The starting design is an antibody Fv, a heavy and a light variable domain, set against a gammaproteobacterial UDP-N-acetylmuramoylalanyl-D-glutamyl-2,6-diaminopimelate–D-alanyl-D-alanine ligase, a cell wall enzyme. None of these binders has been made or assayed, so every structure and outcome is computed.

Target sequence: MISVTLSKIADVLGAEHRGADLTLDTVITDTRKVTPGCLFVALKGERFDAHDFADKAKANGAGALLVSRPLDIDLPQVIVKDTRQAFGQLAAWVRMQVPARWWR

Starting design: VH: QVQLLQGGAGLLKPSETLSLTCAVYGGSVSDYFWSWIRQPPGKGLEWIGEIDYAEKPSYNPSLESRISISVDTSKNQVFLRVRFVTAADTAVYFCSGATYSDDEGIVMHIWGQGTMVTVSS VL: DIVMTQSPLSLPVTPGEPASISCRSSQSLLYSNGKSDLVWYLQKPGQAPHLLIYLASNRYSGVPGRFSGSGSGTDFTLKISRVEVEDVGVYYCMQSQRLPLTFGQGTKLEIK

Backbone model:
């Protein structure tokens, strides 16, 4: 299992990093599946915007957020234009680095 | 108003595959999260899993290897399959729908009538 | 998994009297803004469960005003101010804070 810093993730995505740096080893898109210290990626669909659940992600132990707008939540954040696109970009980069379970 | 009508086989032999359907009336299957919940005779409720509006399933880890949940948008139906059944799978099976509520999350408020499934010894 | 524990498991009541059901979670269901991911269901005899209360205290549409929910974090209560014969059944609390979703054992409300 490979660990990646939030600052490295921001560099890979060409994105703004707000807040502290930390080491991450998992990426989660469902607040109910959050593991301690994970990166929570707030995906937006036509009927669904996971940004509205970032407080729940924090309450469940997320260590950092990947978001398409800054949130008023006391967690480090990487801010991108489109979280679904950024999630795909990150997955392409990590495929060469990390076992498949990092992306489940 | 949305209504759910359940169908599928009620009596199975051990090792068979349980297949249940949940037909959706008065609304689109694409507008809801769908869950399956089961209740062994005389016992409490157990959440089996769900499928979101993007057709991504999430399963109870206790059953994950044996189950699948899917949607057919052309038929406006939700499906549950449970492989390799045993007597422990004997229960009433409910399908349930949830709408997305602002600031309040996802709450199951639409329920089918239930389907009794018996697995013979 | 979050374990949900209800008490009492059996609740005999006389119609017109109040009733109170307790639910406790093994982990906090509280997140920001005082919200708690706790739901109450009633399963009448021979029926599917139906929704009574969501977010610990919000009454679902069409639920009679005699039903109320309270509590936050790990301790929750469902109250019925005056029990009616139609309220007979099994009451379940459920948490939706983490997967898998989990229910309490149920409280069977019966007429004395």
């Amino acid at each position: 299992m490979i660990s990646v810093t939030l600052s490295k993730i921001a560099d890979v995505l060409g994105a703004e990093h707000r807040g502290a740096d930390l080491t991450l080893d998992t990426v989660i898109t469902d607040t109910r599946k959050v593991t301690p210290g994970c990166l929570f990626v707030a995906l937006k669909g036509e009927r669904f915007d996971a940004h509205d659940f970032a407080d729940k992600a924090k309450a469940n132990g997320a260590g950092a957020l990947l978001v398409s707008r800054p949130l008023d939540i006391d967690l480090p954040q990487v801010i991108v234009k489109d979280t679904r696109q950024a999630f795909g970009q990150l997955a392409a980069w990590v495929r060469m680095q990390v076992p498949a379970r990092w992306w489940r | 108003q949305v209504q759910l009508l359940q169908g599928g086989a009620g009596l199975l032999k051990p090792s068979e595959t349980l297949s249940l359907t949940c037909a959706v009336y008065g609304g689109s299957v694409s507008d809801y999260f769908w869950s399956w919940i089961r209740q062994p005779p005389g016992k409490g409720l157990e959440w089996i899993g769900e499928i979101d509006y993007a057709e991504k399933p999430s399963y109870n880890p206790s059953l994950e290897s044996r189950i699948s949940i899917s949607v057919d948008t052309s038929k406006n139906q939700v499906f549950l399959r449970v492989r390799f059944v045993t007597a422990a799978d004997t229960a009433v099976y409910f399908c349930s729908g949830a709408t997305y509520s602002d600031d309040e999350g996802i709450v199951m408020h639409i329920w089918g009538q239930g389907t009794m499934v018996t697995v013979s010894s | 998994d979050i374990v949900m524990t209800q008490s009492p498991l059996s609740l005999p009541v006389t119609p017109g009297e109040p009733a109170s059901i307790s639910c406790r979670s093994s982990q906090s269901l509280l997140y920001s803004n005082g919200k708690s991911d706790l739901v109450w269901y009633l399963q009448k005899p021979g029926q599917a469960p139906h929704l009574l209360i969501y977010l610990a205290s919000n009454r679902y549409s069409g639920v009679p005003g005699r039903f109320s929910g309270s509590g936050s974090g790990t301790d929750f209560t469902l109250k019925i101010s005056r029990v009616e014969v139609e309220d007979v059944g099994v009451y379940y609390c459920m948490q939706s804070q983490r997967l898998p979703l989990t229910f309490g054992q149920g409280t069977k409300l019966e007429i004395k």

Numbering runs sequentially along each chain, not by an antibody scheme, and residues marked neither heavy nor light are the target's. Heavy Asp31 and heavy Glu50 form salt bridges with Arg47 and Arg32, while heavy Tyr53 and heavy Tyr100 rest on Phe48. Light Asp37 pairs with Lys56, and light CDR-L3 runs past Arg32, Lys33 and Asn60. Each trial mutates the best design so far, called the parent.

## Trial 1: light 97 and 99

Light Gln97 lies against Lys56 and Asn60. Light Leu99 leans on Arg32 and Lys33, sharing a backbone hydrogen bond with Arg32. Would light Q97A + L99W disrupt binding?

Yes, predicted binding suffers, and the parent stays. No reliable pose emerges. Alanine may give up useful contact, or tryptophan may crowd the target's loop.

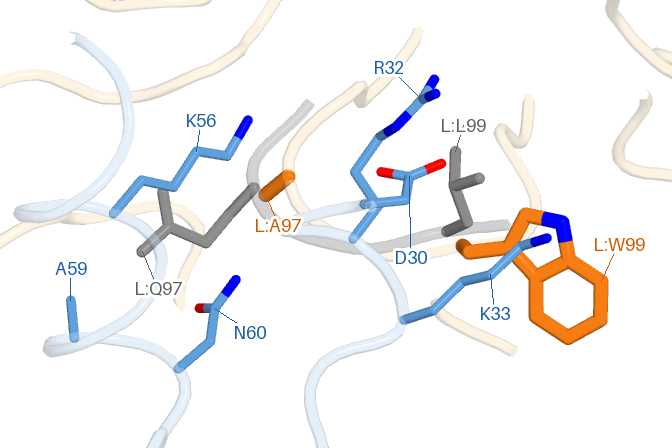
Light Q97A + L99W near Arg32, Lys33, Lys56 and Asn60, with old side chains gray, new ones orange and target residues blue. Dashes in these pictures mark polar contacts in a single prediction; a bond that most other predictions lack is treated as absent in the text.

## Trial 2: heavy 104

Heavy Glu104, in CDR-H3, has no steady contact with the target. Compared with the parent, does heavy E104D improve binding?

No, modelled binding declines, and the mutation is dropped. The pose becomes uncertain, which the contacts do not explain.

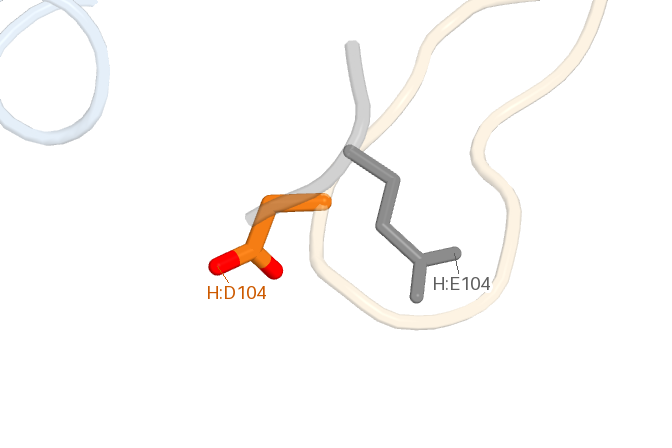
Heavy E104D laid onto the parent's pose, with no target residue close enough to draw.

## Trial 3: heavy 54 and 106

Neither heavy Ala54 nor heavy Ile106 touches the target consistently. Good or bad for binding: heavy A54V + I106F?

Good, by prediction, and this becomes the parent. Heavy Val54 meets Leu43 and Arg84, and heavy Phe106 lies against Arg32. The pose shifts: heavy Tyr53 gains a hydrogen bond to the Leu43 backbone, while light Ser96 and light Gln97 lose theirs to Lys56 and Asn60. Larger nonpolar side chains probably fill empty space, and an aromatic ring suits arginine, but neither mutation can be credited alone.

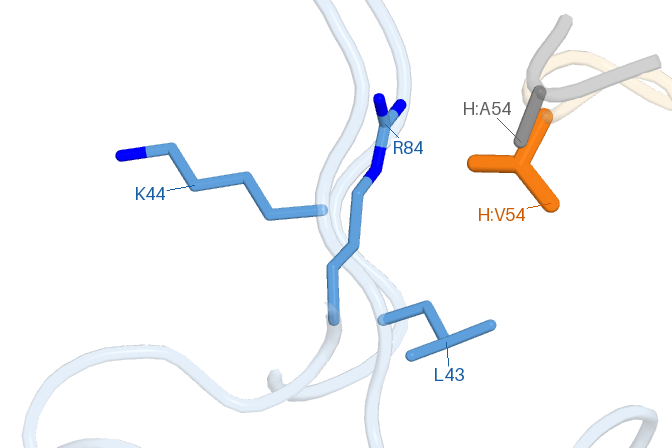
Heavy A54V near Leu43, Lys44 and Arg84, with the two binders superposed.

## Trial 4: heavy 99 and light 96

Heavy Thr99 makes no lasting target contact, and light Ser96 only grazes Arg32. Does the heavy T99E + light S96L variant lose affinity?

Yes, predicted affinity falls, so the parent stands. The complex cannot be placed with confidence. Perhaps the added charge or bulk unsettles the binding loops.

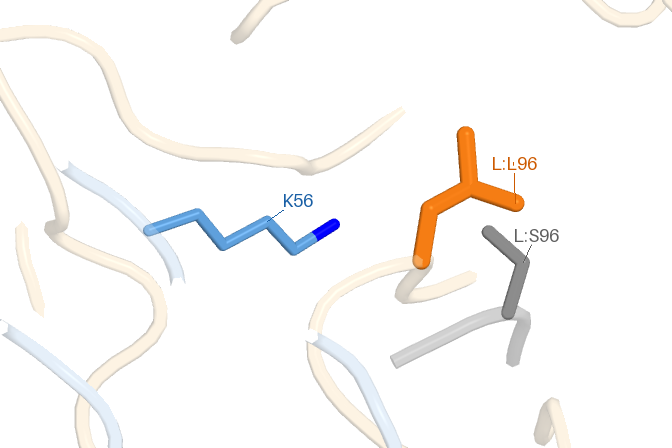
Light S96L beside the target's Lys56.

## Trial 5: heavy 50 and light 101

Heavy Glu50 bridges to Arg32, though it also sits near the like-charged Asp30. Light Leu101 just brushes Arg32. Suppose we need a binder at least as good as the parent: does heavy E50Y + light L101E clear that bar?

No, it is predicted to fall far short and is discarded. No dependable pose is found. Losing the salt bridge is a plausible cause, though the new glutamate could do harm of its own.

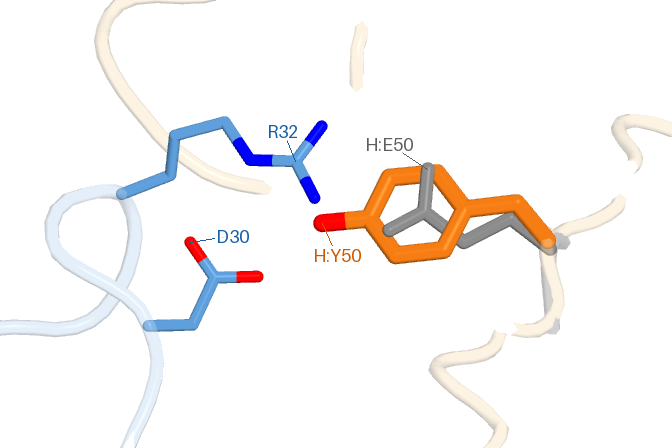
Heavy E50Y laid onto the parent's pose, near Asp30 and Arg32.

## Trial 6: heavy 32

Heavy Tyr32, in CDR-H1, has no regular partner on the target. Would heavy Y32D disrupt binding?

No, it enhances predicted binding and is carried forward. Heavy Asp32 makes only glancing contact with Arg47, but opposite charges attract at a distance, which may account for the gain.

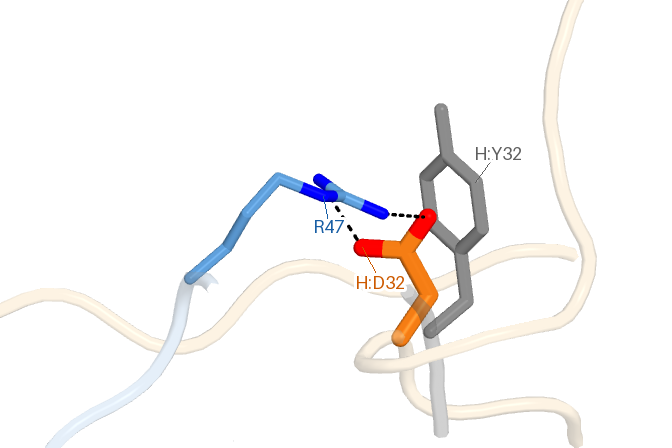
Heavy Y32D beside Arg47.

## Trial 7: heavy 53 and 103

Heavy Tyr53 hydrogen bonds to the Leu43 backbone and nestles against Leu43, Lys44, Gly45 and Phe48. Heavy Asp103 has no steady contact. Does heavy Y53F + D103N bind better than the parent?

No, computed binding declines, and the parent remains. Heavy Phe53 keeps the packing and reaches Arg84, but has no hydroxyl for the hydrogen bond. That is the likelier cause, since heavy Asn103 also stays off the target.

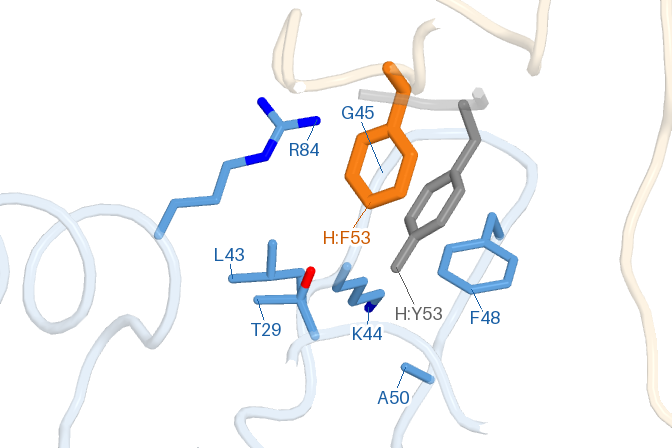
Heavy Y53F among Leu43, Lys44, Gly45, Phe48 and Arg84.

## Trial 8: heavy 106 and light 98

Heavy Phe106 rests on Arg32, and light Arg98 hydrogen bonds to the Val34 backbone. Is heavy F106H + light R98K good or bad for binding?

Bad, by a wide predicted margin, and neither is kept. The pose is unresolved. Histidine offers Arg32 a smaller, more polar ring, and lysine may not reproduce arginine's reach and hydrogen bonding.

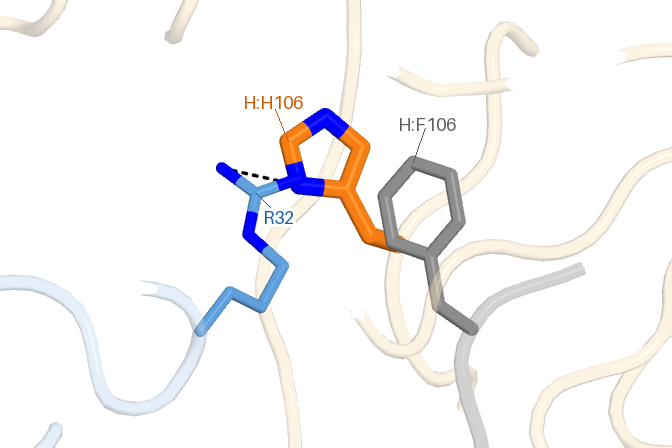
Heavy F106H beside Arg32.

## Trial 9: heavy 53 and light 98

Heavy Tyr53 and light Arg98 each hold the target's backbone, at Leu43 and Val34 respectively. Does heavy Y53F + light R98G cost affinity?

Yes, the predicted loss is large, and the parent stays. Heavy Phe53 preserves the ring's packing, while light Gly98 scarcely reaches Arg32. Both hydrogen bonds vanish, which probably explains the drop.

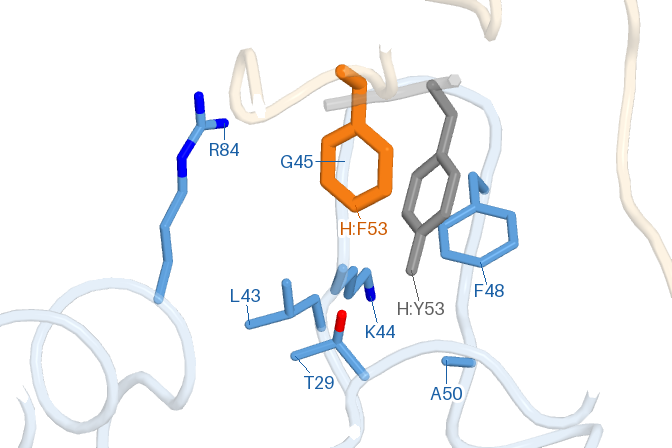
Heavy Y53F near Leu43, Lys44, Gly45 and Phe48.

## Trial 10: heavy 102 and light 98

Heavy Asp102 skims the target's Phe53, and light Arg98 bonds to Val34. Is heavy D102F + light R98D at least a match for the parent?

No, its modelled binding is much worse, and it is set aside without a trustworthy pose. An acid might seem suited to nearby Arg32 and Lys33, but aspartate cannot donate arginine's hydrogen bond. The bulky phenylalanine may also contribute.

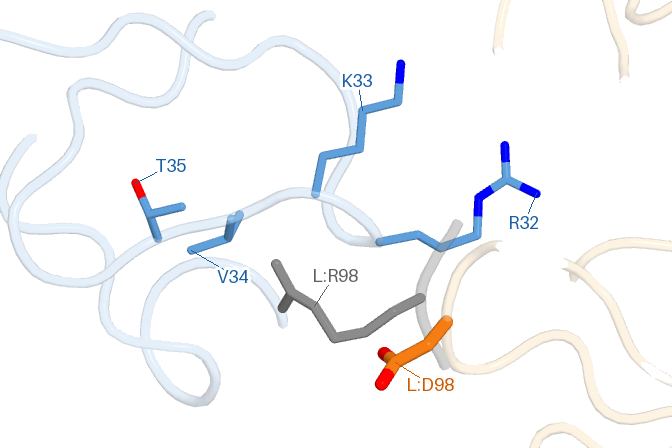
Light R98D near Arg32, Lys33, Val34 and Thr35.

## Trial 11: heavy 53 and light 98

Heavy Tyr53 supplies ring packing as well as its bond to Leu43, and light Arg98 ties down Val34. Would heavy Y53D + light R98K disrupt binding?

Yes, severely in the prediction, so the parent is unchanged. No convincing pose forms. Aspartate removes the ring and puts a charge by Phe48, likely compounding any cost of the lysine.

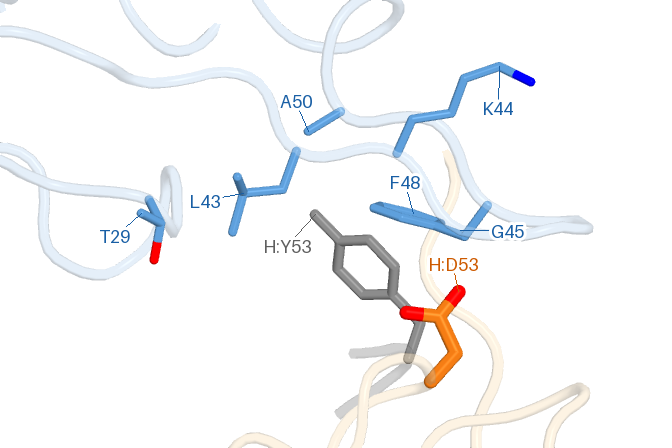
Heavy Y53D laid onto the parent's pose, near Leu43, Gly45 and Phe48.

## Trial 12: heavy 56 and 103

Heavy Lys56 sits near the like-charged Lys33, while heavy Asp103 stays clear of the target. Does heavy K56I + D103N improve on the parent?

Yes, predicted binding improves, and both are adopted. Heavy Ile56 lightly touches Thr29, Leu43 and Phe87, and heavy Asp31 gains a backbone hydrogen bond to Arg47. Heavy Asn103 finds no partner. Trading repulsion for nonpolar contact is the likely benefit, though K56I is not tried alone.

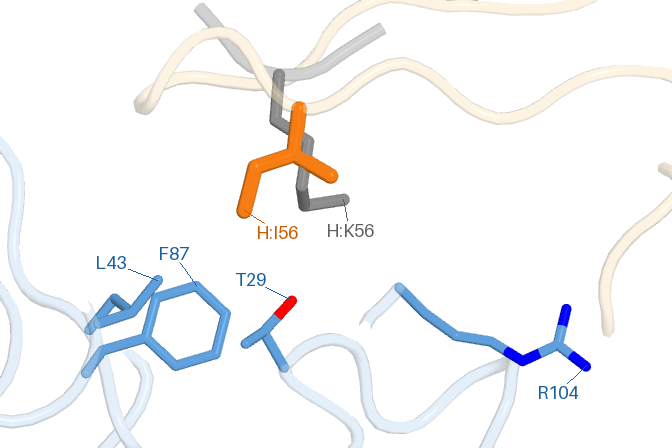
Heavy K56I near Thr29, Leu43 and Phe87.

## Trial 13: heavy 104

In this parent, heavy Glu104 still has no steady target contact. Good or bad for binding: heavy E104D?

Neither, as predicted binding is about the same, and the parent is retained. Heavy Asp104 also stays off the target. The contrast with trial 2 suggests that the effect depends on the surrounding design.

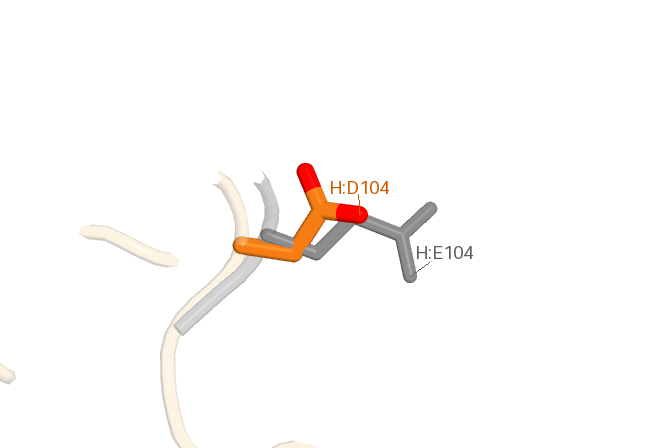
Heavy E104D, with no target residue near enough to show.

## Trial 14: heavy 106 and light 98

Heavy Phe106 covers Arg32, and light Arg98 holds the Val34 backbone. Does the heavy F106E + light R98Y variant lose affinity?

Yes, expected affinity drops sharply, and it is not kept. Heavy Glu106 forms a salt bridge with Arg32, but light Tyr98 loses the Val34 bond and merely grazes Arg32. Light Leu99's backbone bond to Arg32 also goes, as does heavy Tyr100's hydrogen bond to Thr31. The new charge pair apparently cannot repay these losses.

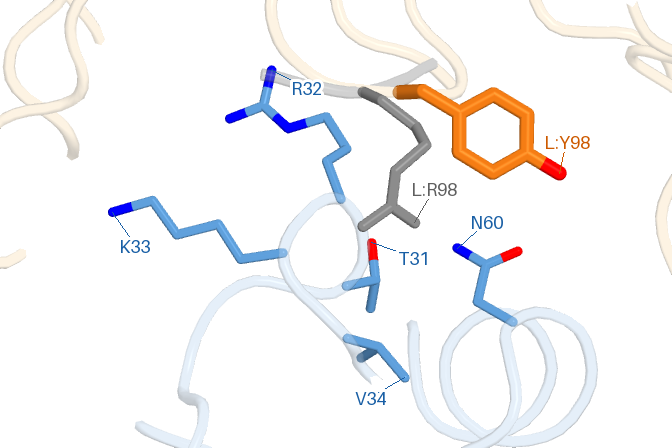
Light R98Y near Arg32, Lys33, Val34 and Asn60.

## Trial 15: heavy 33 and 104

Heavy Phe33 lies against Phe48, and heavy Glu104 has no partner. Does heavy F33P + E104D at least equal the parent?

Yes, it is predicted to surpass it and takes its place. Heavy Pro33 still contacts Phe48. Heavy Asp31 and heavy Asp32 now press against Glu46 and Arg47 respectively, although the backbone bond to Arg47 goes and heavy Tyr53 loses some packing. Heavy Asp104 remains out of contact. Since E104D alone is neutral on this parent, proline is the likelier contributor, perhaps by reshaping CDR-H1.

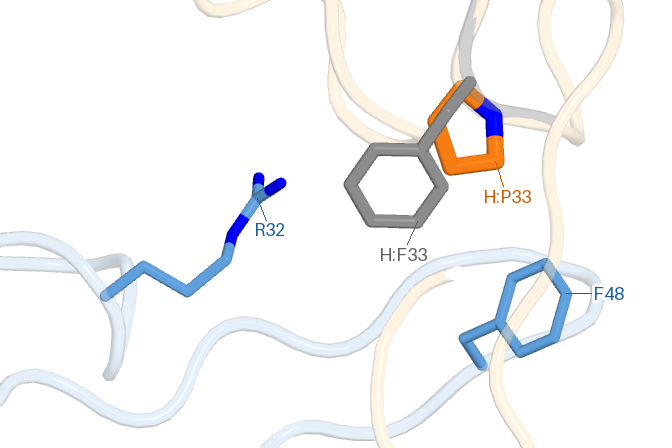
Heavy F33P near Arg32 and Phe48.

## Trial 16: heavy 53

Heavy Tyr53 now packs against Gly45 and Phe48 and still bonds to the Leu43 backbone. Would heavy Y53F disrupt binding?

Yes, predicted binding is far weaker, and tyrosine stays. Heavy Phe53 touches more of the target, adding Leu43, Lys44 and Arg84, but loses the hydrogen bond. With only the hydroxyl removed, that bond appears to be worth more than the extra packing.

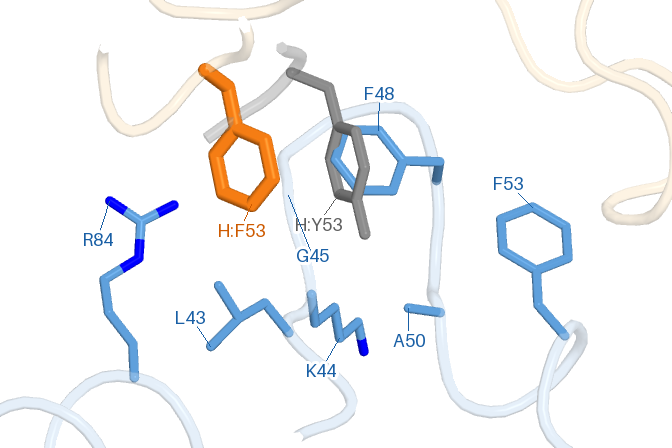
Heavy Y53F among Leu43, Lys44, Gly45, Phe48 and Arg84.

## What the target wants

The best design comes from trial 15 and carries heavy Y32D + F33P + A54V + K56I + D103N + E104D + I106F, with the light chain unchanged. Its interface is modelled confidently, and it is predicted to bind far better than the start.

Final design: VH: QVQLLQGGAGLLKPSETLSLTCAVYGGSVSDDPWSWIRQPPGKGLEWIGEIDYVEIPSYNPSLESRISISVDTSKNQVFLRVRFVTAADTAVYFCSGATYSDNDGFVMHIWGQGTMVTVSS VL: DIVMTQSPLSLPVTPGEPASISCRSSQSLLYSNGKSDLVWYLQKPGQAPHLLIYLASNRYSGVPGRFSGSGSGTDFTLKISRVEVEDVGVYYCMQSQRLPLTFGQGTKLEIK

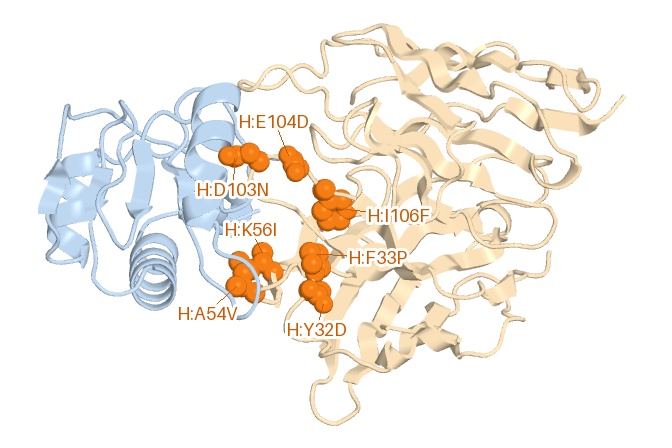
The final complex, with the target pale blue, the binder pale orange and the changed side chains as orange spheres.

The predictions favor hydrogen bonds to the target's backbone: heavy Tyr53 to Leu43, light Arg98 to Val34 and light Leu99 to Arg32. The case for the tyrosine is clearest, since light Arg98 is only ever replaced alongside another mutation.

They also favor acids facing the target's basic residues, with salt bridges from heavy Asp32 to Arg47, heavy Glu50 to Arg32 and light Asp37 to Lys56. Nonpolar packing completes the site: heavy Pro33, Tyr53 and Tyr100 around Phe48, heavy Val54 against Leu43 and Arg84, heavy Ile56 against Thr29, and heavy Phe106 on Arg32.

The predictions argue against a positive charge at heavy 56, added bulk at light 96 or 99, and polar replacements at heavy 106, though all of this rests on paired mutations. Above all, they warn against giving up a hydrogen bond to the target's backbone for more packing or a new salt bridge.